The starting design was a nanobody directed against a LAGLIDADG homing endonuclease from Auanema sp. JU1783, possibly a single domain of that protein. It sat against the target's strands, using its CDR3 loop and part of its framework. All structures and outcomes described here were predicted by computation, and none was measured in an experiment.

Target sequence: MAAESGKVNQLLKKYGVFIECPYDKVRCVLTGHELKPTVSALEEYIKSPKFQSAYDVHQILMENPDVFEELNKNLLGCKYTRRVLSRDRQTLLNHLNGKLFLRKKAKG

Starting design: QVQLVESGGGSVQAGGSLRLSCAASGYTDNNYIIAWFRQAPGKGDERVAVISPGDGDINYADSVKGRFTISQDNAKNTVYLQMNSLKPEDTALYYCASVRDSDDYEIDYNWGQGTQVTVSS

Predicted starting complex, target first:
């Protein structure tokens, strides 16, 4: 009981993408998925490909807070190049390492 | 070939209203996103508003929320930007842009030429 609650709180804090919602559930803000916050449910969900891909993108956005803006649920715009990018880890990393982006970022 | 033509710009006193139009041609379907951008003198550009195809999801820049409204008329292939309670800081070249809503790796906007909005004190 106490050890499970402590571990649940640790998992929720570590990822920082869950909010409380009705019926003693949490909602992942990245995917909209709702679950009861137990160790087994959280660990299973966090390991899922859907969460992992969404979380990878989330981390890139948090690490580059002045670069991207939302266009819709599937697409991001780069504020520096004005290119439109799919919401995909490899797409975003390739863009951030691209010559056009680096040139535009250096200018300002 | 997609073409975008803006209209409705002009001069207005602070507190006034203007309605910009972005007429689109050359589309074969309605699966495209239309965005309004503006560029003020001495500043980078700003995405002001965007409307997505399908259910018409809309996003606004914080600087214009509550004052600007984006809408579309599919029968005319036209997107509108209603600008109310205009302020001198809204003075800018306003231009629309479009992009297909797709899963492509990287996509370019199709850009319009722009229409000038000037708001005087």
């Amino acid at each position: 009981m106490a050890a499970e609650s402590g571990k649940v709180n640790q998992l929720l804090k570590k990822y920082g993408v869950f909010i409380e919602c009705p019926y003693d559930k949490v909602r992942c803000v990245l995917t909209g998925h709702e679950l009861k916050p137990t160790v087994s449910a959280l660990e299973e969900y966090i390991k899922s490909p859907k969460f992992q891909s969404a979380y990878d993108v989330h981390q890139i956005l948090m690490e580059n807070p002045d670069v991207f803006e939302e266009l819709n649920k599937n697409l991001l715009g780069c504020k520096y190049t004005r290119r439109v990018l799919s919401r995909d880890r490899q797409t975003l990393l390739n863009h951030l390492n691209g010559k056009l982006f680096l040139r535009k970022k250096a200018k300002g | 070939q997609v073409q975008l033509v803006e209209s409705g710009g002009g001069s207005v006193q602070a507190g006034g209203s203007l309605r910009l139009s972005c007429a689109a041609s050359g589309y074969t379907d309605n699966n495209y996103i239309i965005a309004w951008f503006r560029q003020a003198p001495g500043k980078g550009d700003e995405r002001v508003a965007v409307i997505s195809p399908g259910d018409g999801d809309i996003n606004y820049a914080d600087s214009v929320k509550g004052r600007f409204t984006i809408s579309q008329d599919n029968a005319k292939n036209t997107v509108y930007l209603q600008m109310n309670s205009l302020k001198p800081e809204d003075t800018a070249l306003y231009y629309c842009a479009s992009v297909r809503d797709s899963d492509d790796y990287e996509i370019d906007y199709n850009w319009g030429q722009g229409t000038q909005v000037t708001v005087s004190s």

Residues are numbered sequentially along each chain, not by an antibody scheme. In CDR3, Tyr105 and Ile107 paired their backbones with target Ser86 and Val84, Glu106 and Asp108 formed salt bridges with target Arg83, and Asp101 hydrogen-bonded to target Asn72. The binder's Phe37, Asp45, Tyr109 and Trp111 gathered around target Arg82, while its Arg47 reached target Glu69 and Glu70. Each new design was made from, and compared with, the best one so far, called the template.

Changing Tyr105 to Gly together with Tyr109 to Trp was predicted to improve binding. Gly105 gave up the tyrosine's contact with target Thr91, but kept the backbone pairing with target Ser86 and added further hydrogen bonding to it. Tyr109 had rested on target Arg82 and Val84, whereas the larger tryptophan spanned target Leu71 and Val84 and hydrogen-bonded to the Arg82 backbone. Binder Ile33 also came against Leu71. Either change could have been responsible, and both entered the template.

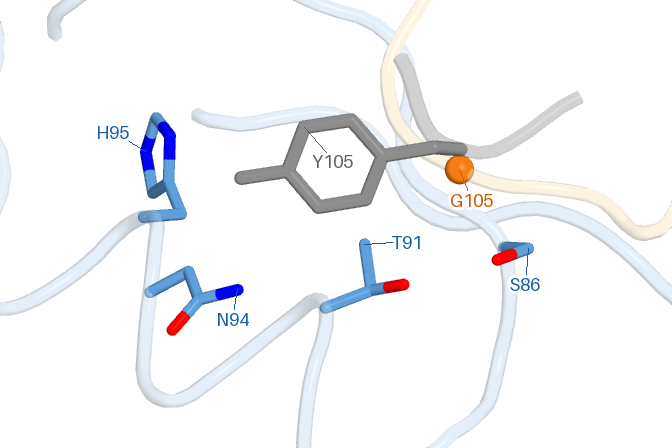
Tyr105 to Gly near target Ser86, Thr91, Asn94 and His95, with the old side chain in gray, the new residue in orange and the target in blue. Throughout, dashed lines are the polar contacts of just the one model drawn; some don't hold up in repeat predictions, and the text doesn't count them.

Asp103 to Ile, in CDR3, was predicted to stabilize the complex. The aspartate had only grazed target Ser86, while isoleucine lay across target Leu75, Val84, Leu85 and Ser86. A branched hydrocarbon probably suited this largely nonpolar patch better than a carboxylate, which is costly to remove from water. The change was carried forward.

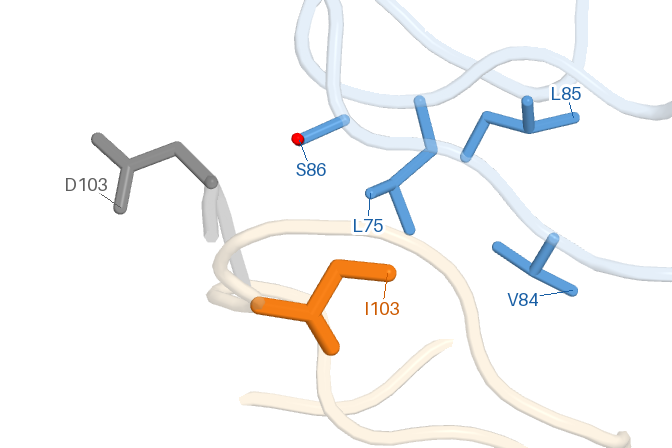
Asp103 to Ile with target Leu75, Val84, Leu85 and Ser86.

A design combining Gly105 to Asp with Ile107 to Pro was expected to be a far weaker binder. Both positions lost their backbone pairing, with target Ser86 and Val84 respectively, although the proline did lean on Val84. Binder Ile103 also left target Leu75 and Val84. Proline has no amide hydrogen to offer a neighboring strand, which may explain part of the loss, but its effect was not separated from the aspartate's. Neither change was kept.

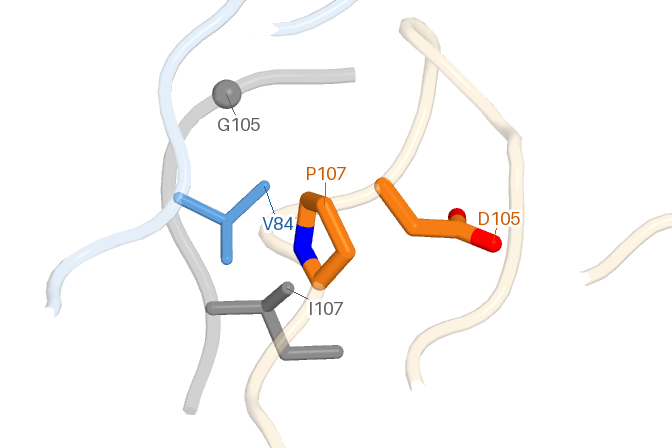
Gly105 to Asp and Ile107 to Pro near target Val84, with the old binder laid onto the new pose.

Asp101 to Pro was computed to be unfavorable and was set aside. In the template, the aspartate hydrogen-bonded to target Asn72 and Asn74; proline found no lasting partner. Binder Ile103 again lost target Leu75 and Val84, suggesting that the change disturbed the neighboring part of CDR3 as well as removing a polar anchor.

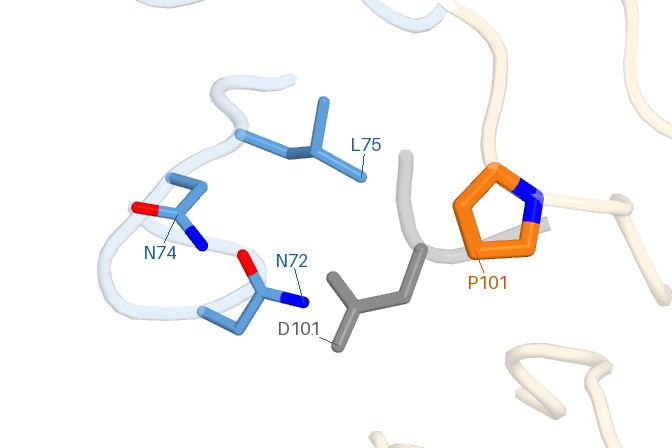
Asp101 to Pro with target Asn72, Asn74 and Leu75.

Together, Asp101 to Arg and Asp108 to Ser were predicted to impair binding severely. The arginine made none of the aspartate's hydrogen bonds to target Asn72 and Asn74 and merely brushed target Ser86, while the serine lost the salt bridge to target Arg83. A long cation may have fitted poorly where a short acid had accepted hydrogen bonds, though either change could have contributed. The template was retained.

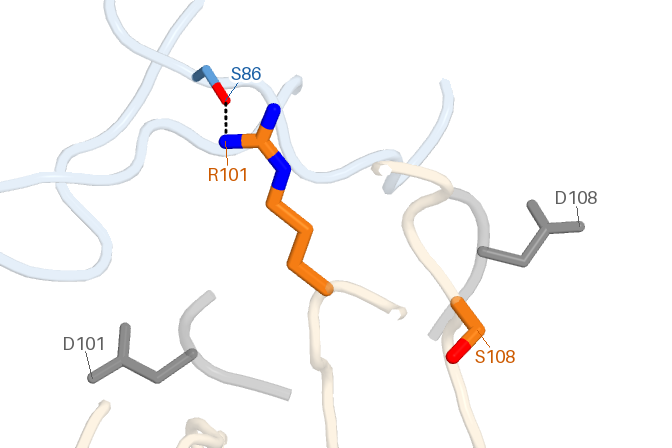
Asp101 to Arg and Asp108 to Ser with target Ser86, the old binder superimposed on the new pose.

Asp101 to Asn with Asp108 to Glu was predicted to destabilize the complex greatly, and the pair was dropped. The aspartates had engaged target Asn72, Asn74 and Arg83, but the new design could not be placed reliably on the target, so its contacts offered no explanation.

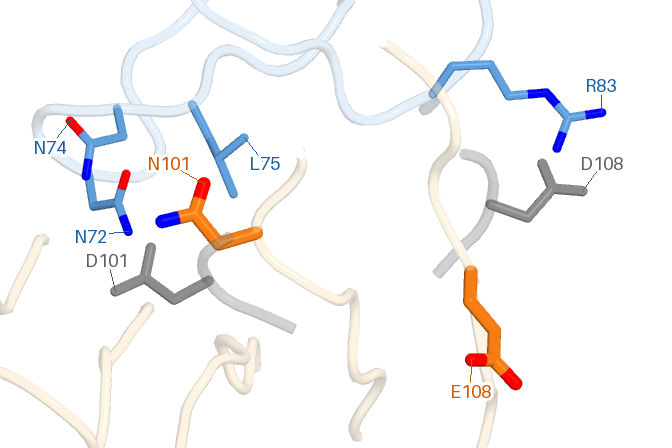
Asp101 to Asn and Asp108 to Glu with target Asn72, Asn74, Leu75 and Arg83.

Pairing Asp104 to Val with Asp108 to Glu left predicted binding about the same. Valine removed a CDR3 charge that had sat near the similarly charged target Asp88, and Glu108 stayed against target Arg83 without the salt bridge. These effects may have been small or may have offset each other, and the template stood. The tolerance of Glu108 here pointed to Asn101 as the likelier cause of the preceding loss.

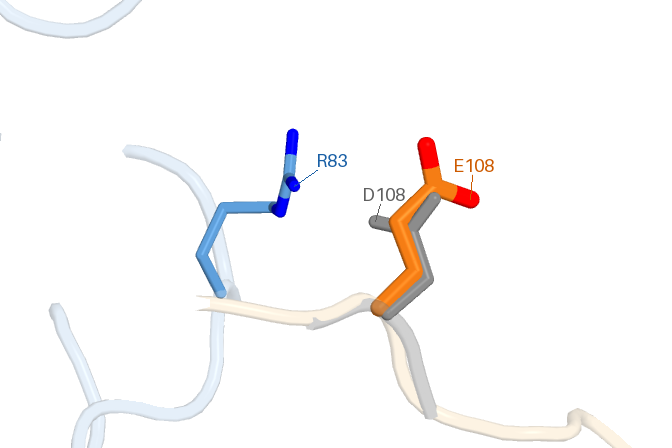
Asp108 to Glu beside target Arg83.

In CDR2, Asp55 to Ser was computed to be neutral and was not adopted. The aspartate's salt bridge to target Lys73 disappeared, and serine put nothing in its place. That ion pair probably contributed little, as is common when water competes for both charges.

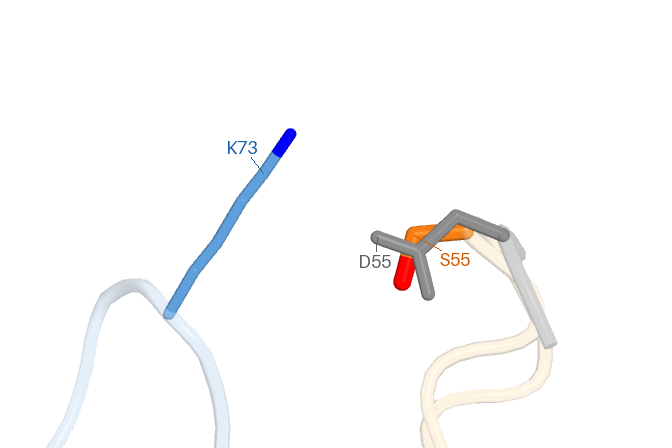
Asp55 to Ser beside target Lys73.

With Asp57 to Gly and Asp104 to Ser, the design was expected to bind about as well as the template, which stayed in place. Glycine lost a CDR2 hydrogen bond to the backbone of target Lys73, and serine removed the charge near target Asp88 while only skimming target Ser86. Once again, relieving that apparent repulsion brought no net benefit.

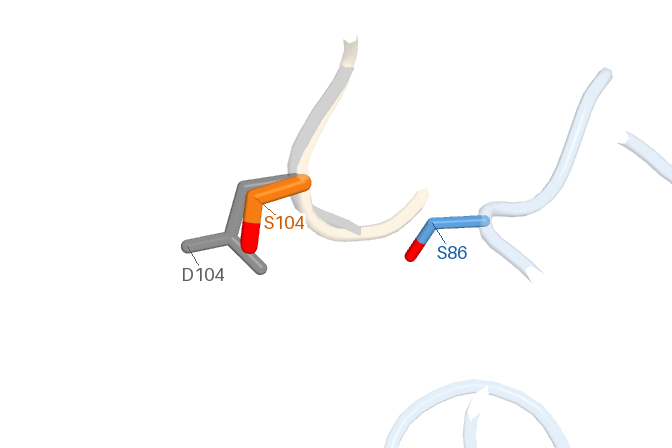
Asp104 to Ser near target Ser86.

Ile34 to Val, made with Asp108 to Glu, had no appreciable effect on predicted binding. Position 34, in CDR1, had no regular contact with the target in either form, and this time Glu108 preserved the salt bridge to target Arg83. Binder Asp101 lost its hydrogen bond to target Asn74, which suggested that this particular bond was dispensable. Neither change was carried forward.

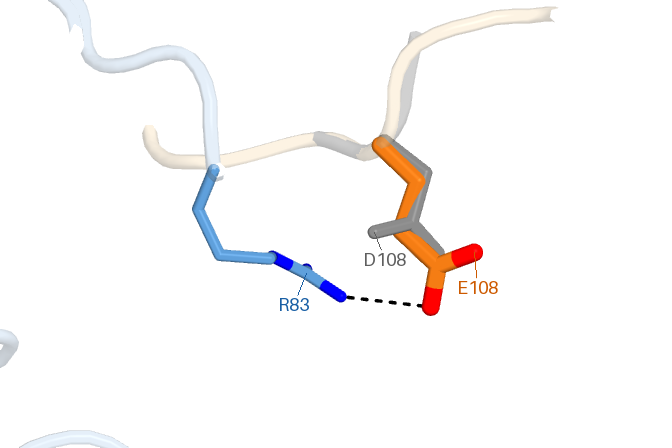
Asp108 to Glu with target Arg83.

Asp55 to Glu combined with Ile103 to Ala was predicted to impair binding and was discarded. Glu55 lost the salt bridge to target Lys73, and alanine scarcely reached target Leu75 and Ser86 on the patch that isoleucine had covered. Since Ser55 had lost the same salt bridge without penalty, the shortened side chain at 103 was the more probable cause.

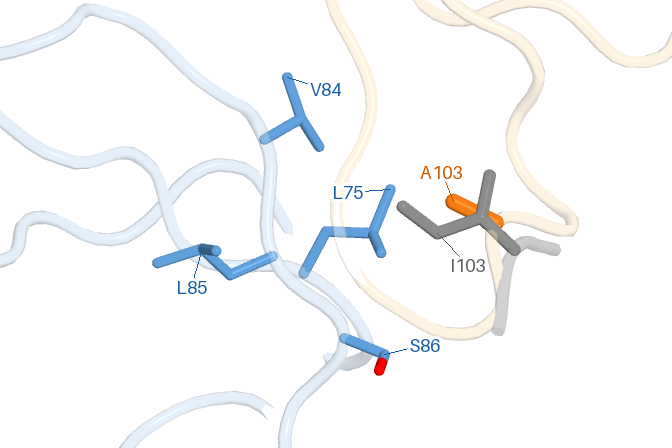
Ile103 to Ala with target Leu75, Val84, Leu85 and Ser86.

The combination of Ile33 to Val and Asp108 to Asn was computed to be neither favorable nor unfavorable. In CDR1, isoleucine had packed against target Leu71 and Leu75, whereas valine made only glancing contact with target Asn72 and Leu75. Asn108 replaced the salt bridge to target Arg83 with a hydrogen bond. Both positions appeared tolerant, and the template was unchanged.

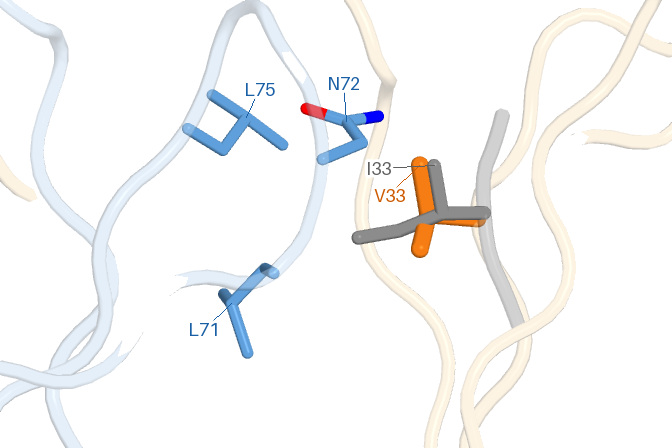
Ile33 to Val with target Leu71, Asn72 and Leu75.

Ile33 to Thr left the predicted stability of the complex much as it was. Threonine exchanged the nonpolar contacts with target Leu71 and Leu75 for a hydrogen bond to target Asn72, plausibly an even trade at a spot bordered by both kinds of residue. It was not kept.

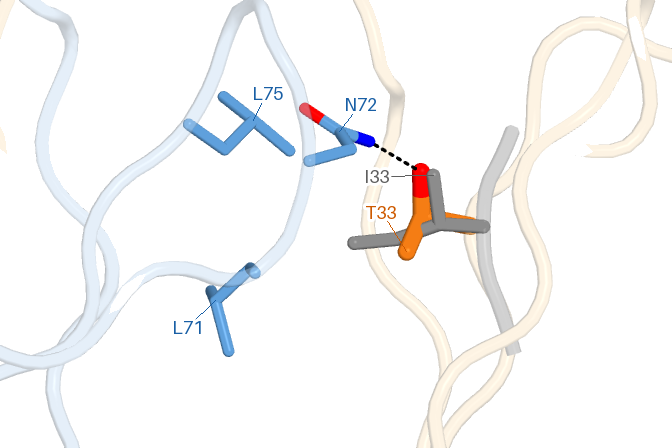
Ile33 to Thr with target Leu71, Asn72 and Leu75.

Ile33 to Tyr with Ile107 to Asn was computed to be strongly unfavorable and was rejected. Tyrosine hydrogen-bonded to target Asn72 and lay against it and Leu75, while Asn107 kept the backbone pairing with target Val84. Elsewhere, binder Val50 lost target Leu71, and binder Asp45 and Asp101 lost polar links to target Arg82 and Asn74. The bulky ring may have displaced its neighbors, or a polar side chain may have been ill suited beside Val84, but the contacts did not clearly account for so large a loss.

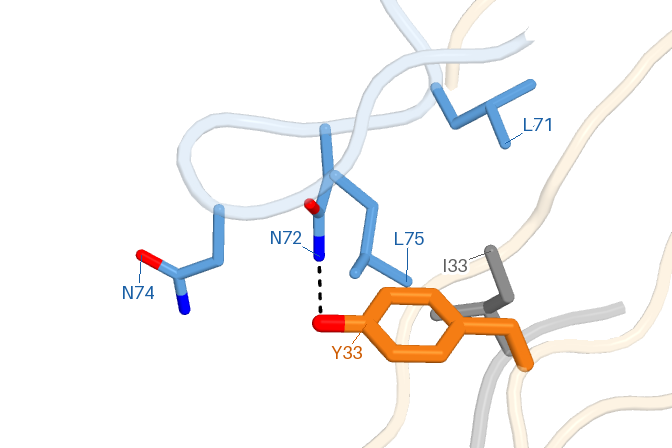
Ile33 to Tyr with target Leu71, Asn72, Asn74 and Leu75.

Gly105 to Ile gave a design expected to be a weaker binder, so glycine remained. Isoleucine preserved the backbone pairing with target Ser86 and added contact with target Thr91, yet binder Ile33 and Ile103 both came away from target Leu75. Making room for a side chain at 105 may have shifted the loop on the nonpolar patch.

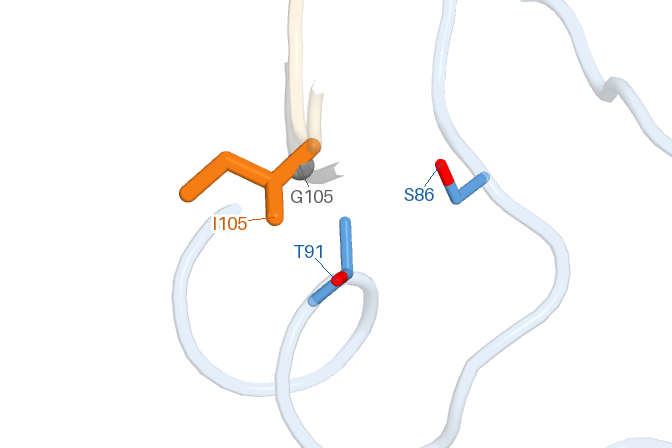
Gly105 to Ile with target Ser86 and Thr91.

On its own, Asp108 to Asn was predicted to make little difference to binding and was not adopted. Asparagine still lay against target Arg83, with a hydrogen bond in place of the salt bridge. A charge at 108 thus seemed unnecessary, perhaps because binder Glu106 also paired with that arginine.

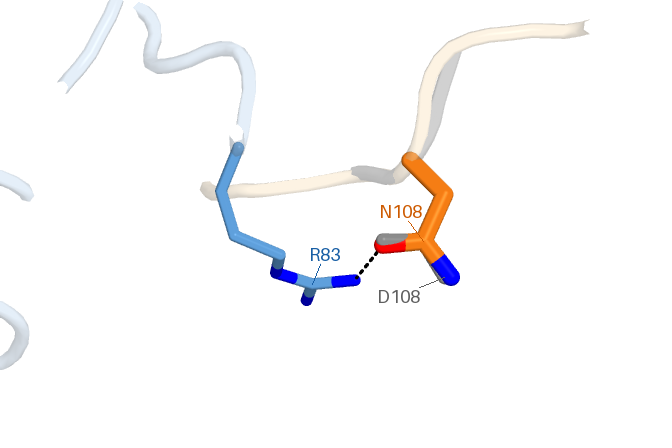
Asp108 to Asn beside target Arg83.

Ser52 to Thr, in CDR2, was computed to be roughly neutral. Both residues hydrogen-bonded to target Asn72, so the shared hydroxyl probably served the same purpose and the added methyl group offered no net gain. The template kept its serine.

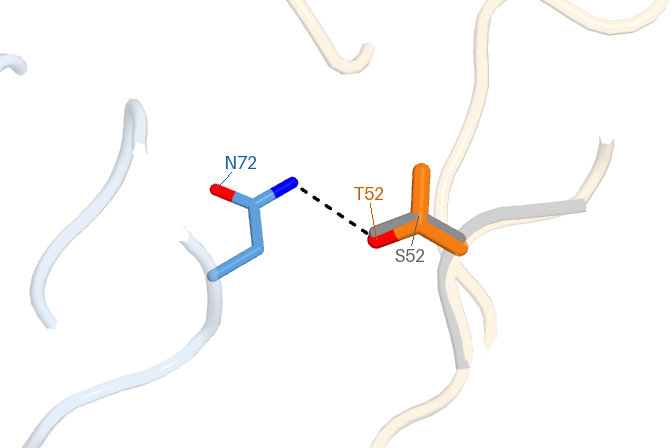
Ser52 to Thr beside target Asn72.

The design carrying Asn59 to Tyr was expected to bind much like the template and did not replace it. This CDR2 asparagine had hydrogen-bonded to the backbone of target Leu71. Tyrosine instead stretched over target Glu70, Leu71 and Asn72 and bonded to the backbone of target Lys73. Meanwhile, binder Asp45 lost its packing and salt bridge with target Arg82, which may have offset the broader contact.

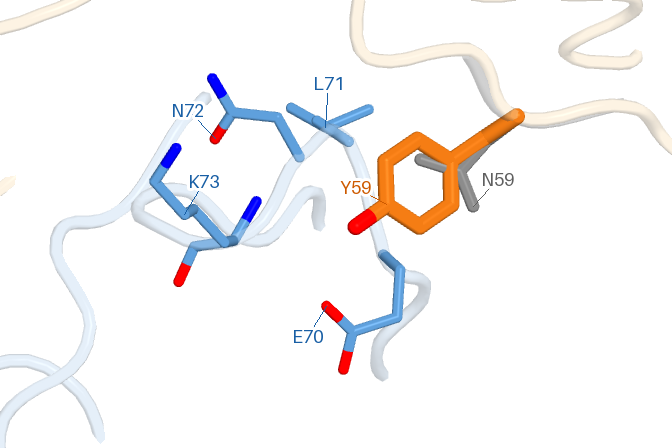
Asn59 to Tyr with target Glu70, Leu71, Asn72 and Lys73.

Gly105 to Pro was predicted to destabilize the complex and was not kept. Like isoleucine at this position, proline retained backbone pairing with target Ser86 and reached target Thr91, while binder Ile103 lost target Leu75. The resemblance suggested that glycine's small size or flexibility helped the rest of the loop settle.

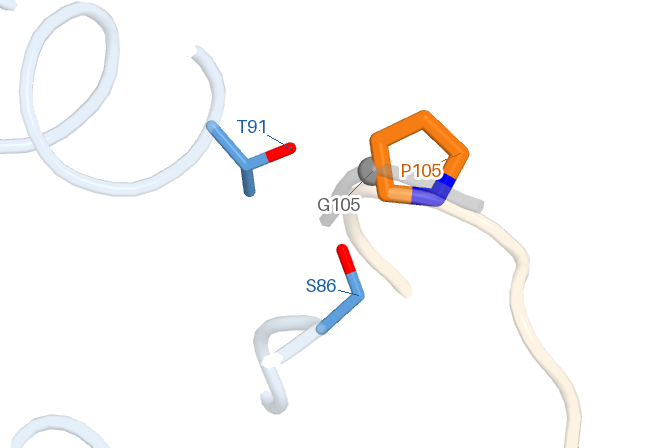
Gly105 to Pro with target Ser86 and Thr91.

The best design overall carried Asp103 to Ile, Tyr105 to Gly and Tyr109 to Trp. It was expected to be a much stronger binder than the starting design, although its interface was predicted with only moderate confidence.

Final design: QVQLVESGGGSVQAGGSLRLSCAASGYTDNNYIIAWFRQAPGKGDERVAVISPGDGDINYADSVKGRFTISQDNAKNTVYLQMNSLKPEDTALYYCASVRDSIDGEIDWNWGQGTQVTVSS

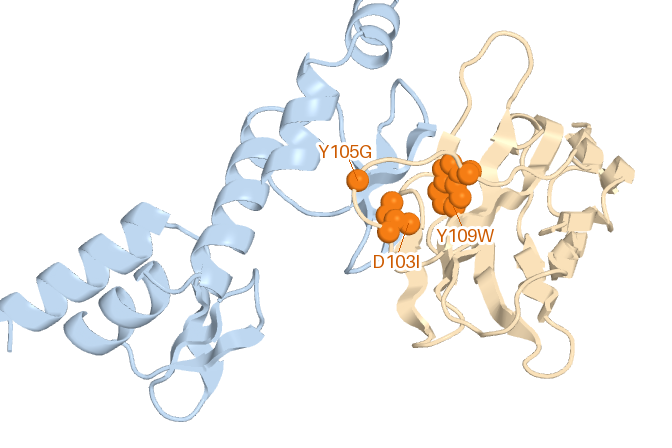
The final complex, with the target in pale blue, the binder in pale orange and the side chains that differ from the start as orange spheres.

Against this target, the predictions favored a CDR3 that paired its backbone with target Val84 and Ser86 and covered the adjoining nonpolar surface. That meant a sizeable hydrophobic side chain at binder position 103, where isoleucine served, and glycine at 105, where isoleucine and proline were unfavorable despite reaching target Thr91. Every design in which position 103 lost its packing against target Leu75 was expected to bind more weakly. Aspartate was preferred at 101, facing target Asn72, as no design that replaced it matched the template. Binder Trp109 covered target Leu71 and Val84, though its contribution was never isolated, and the framework's Phe37 and Trp111 and the CDR3 residue Glu106 engaged target Arg82 or Arg83 without being varied.

The predictions left more freedom at binder position 108, which accepted aspartate, glutamate or asparagine, and at 33, which accepted isoleucine, valine or threonine. Designs with changes in CDR2 or at 104 brought no gain. The choices to avoid were those that shortened Ile103, added a side chain at 105 or replaced Asp101 and, on the less certain evidence of paired changes, proline or asparagine at 107 and tyrosine at 33.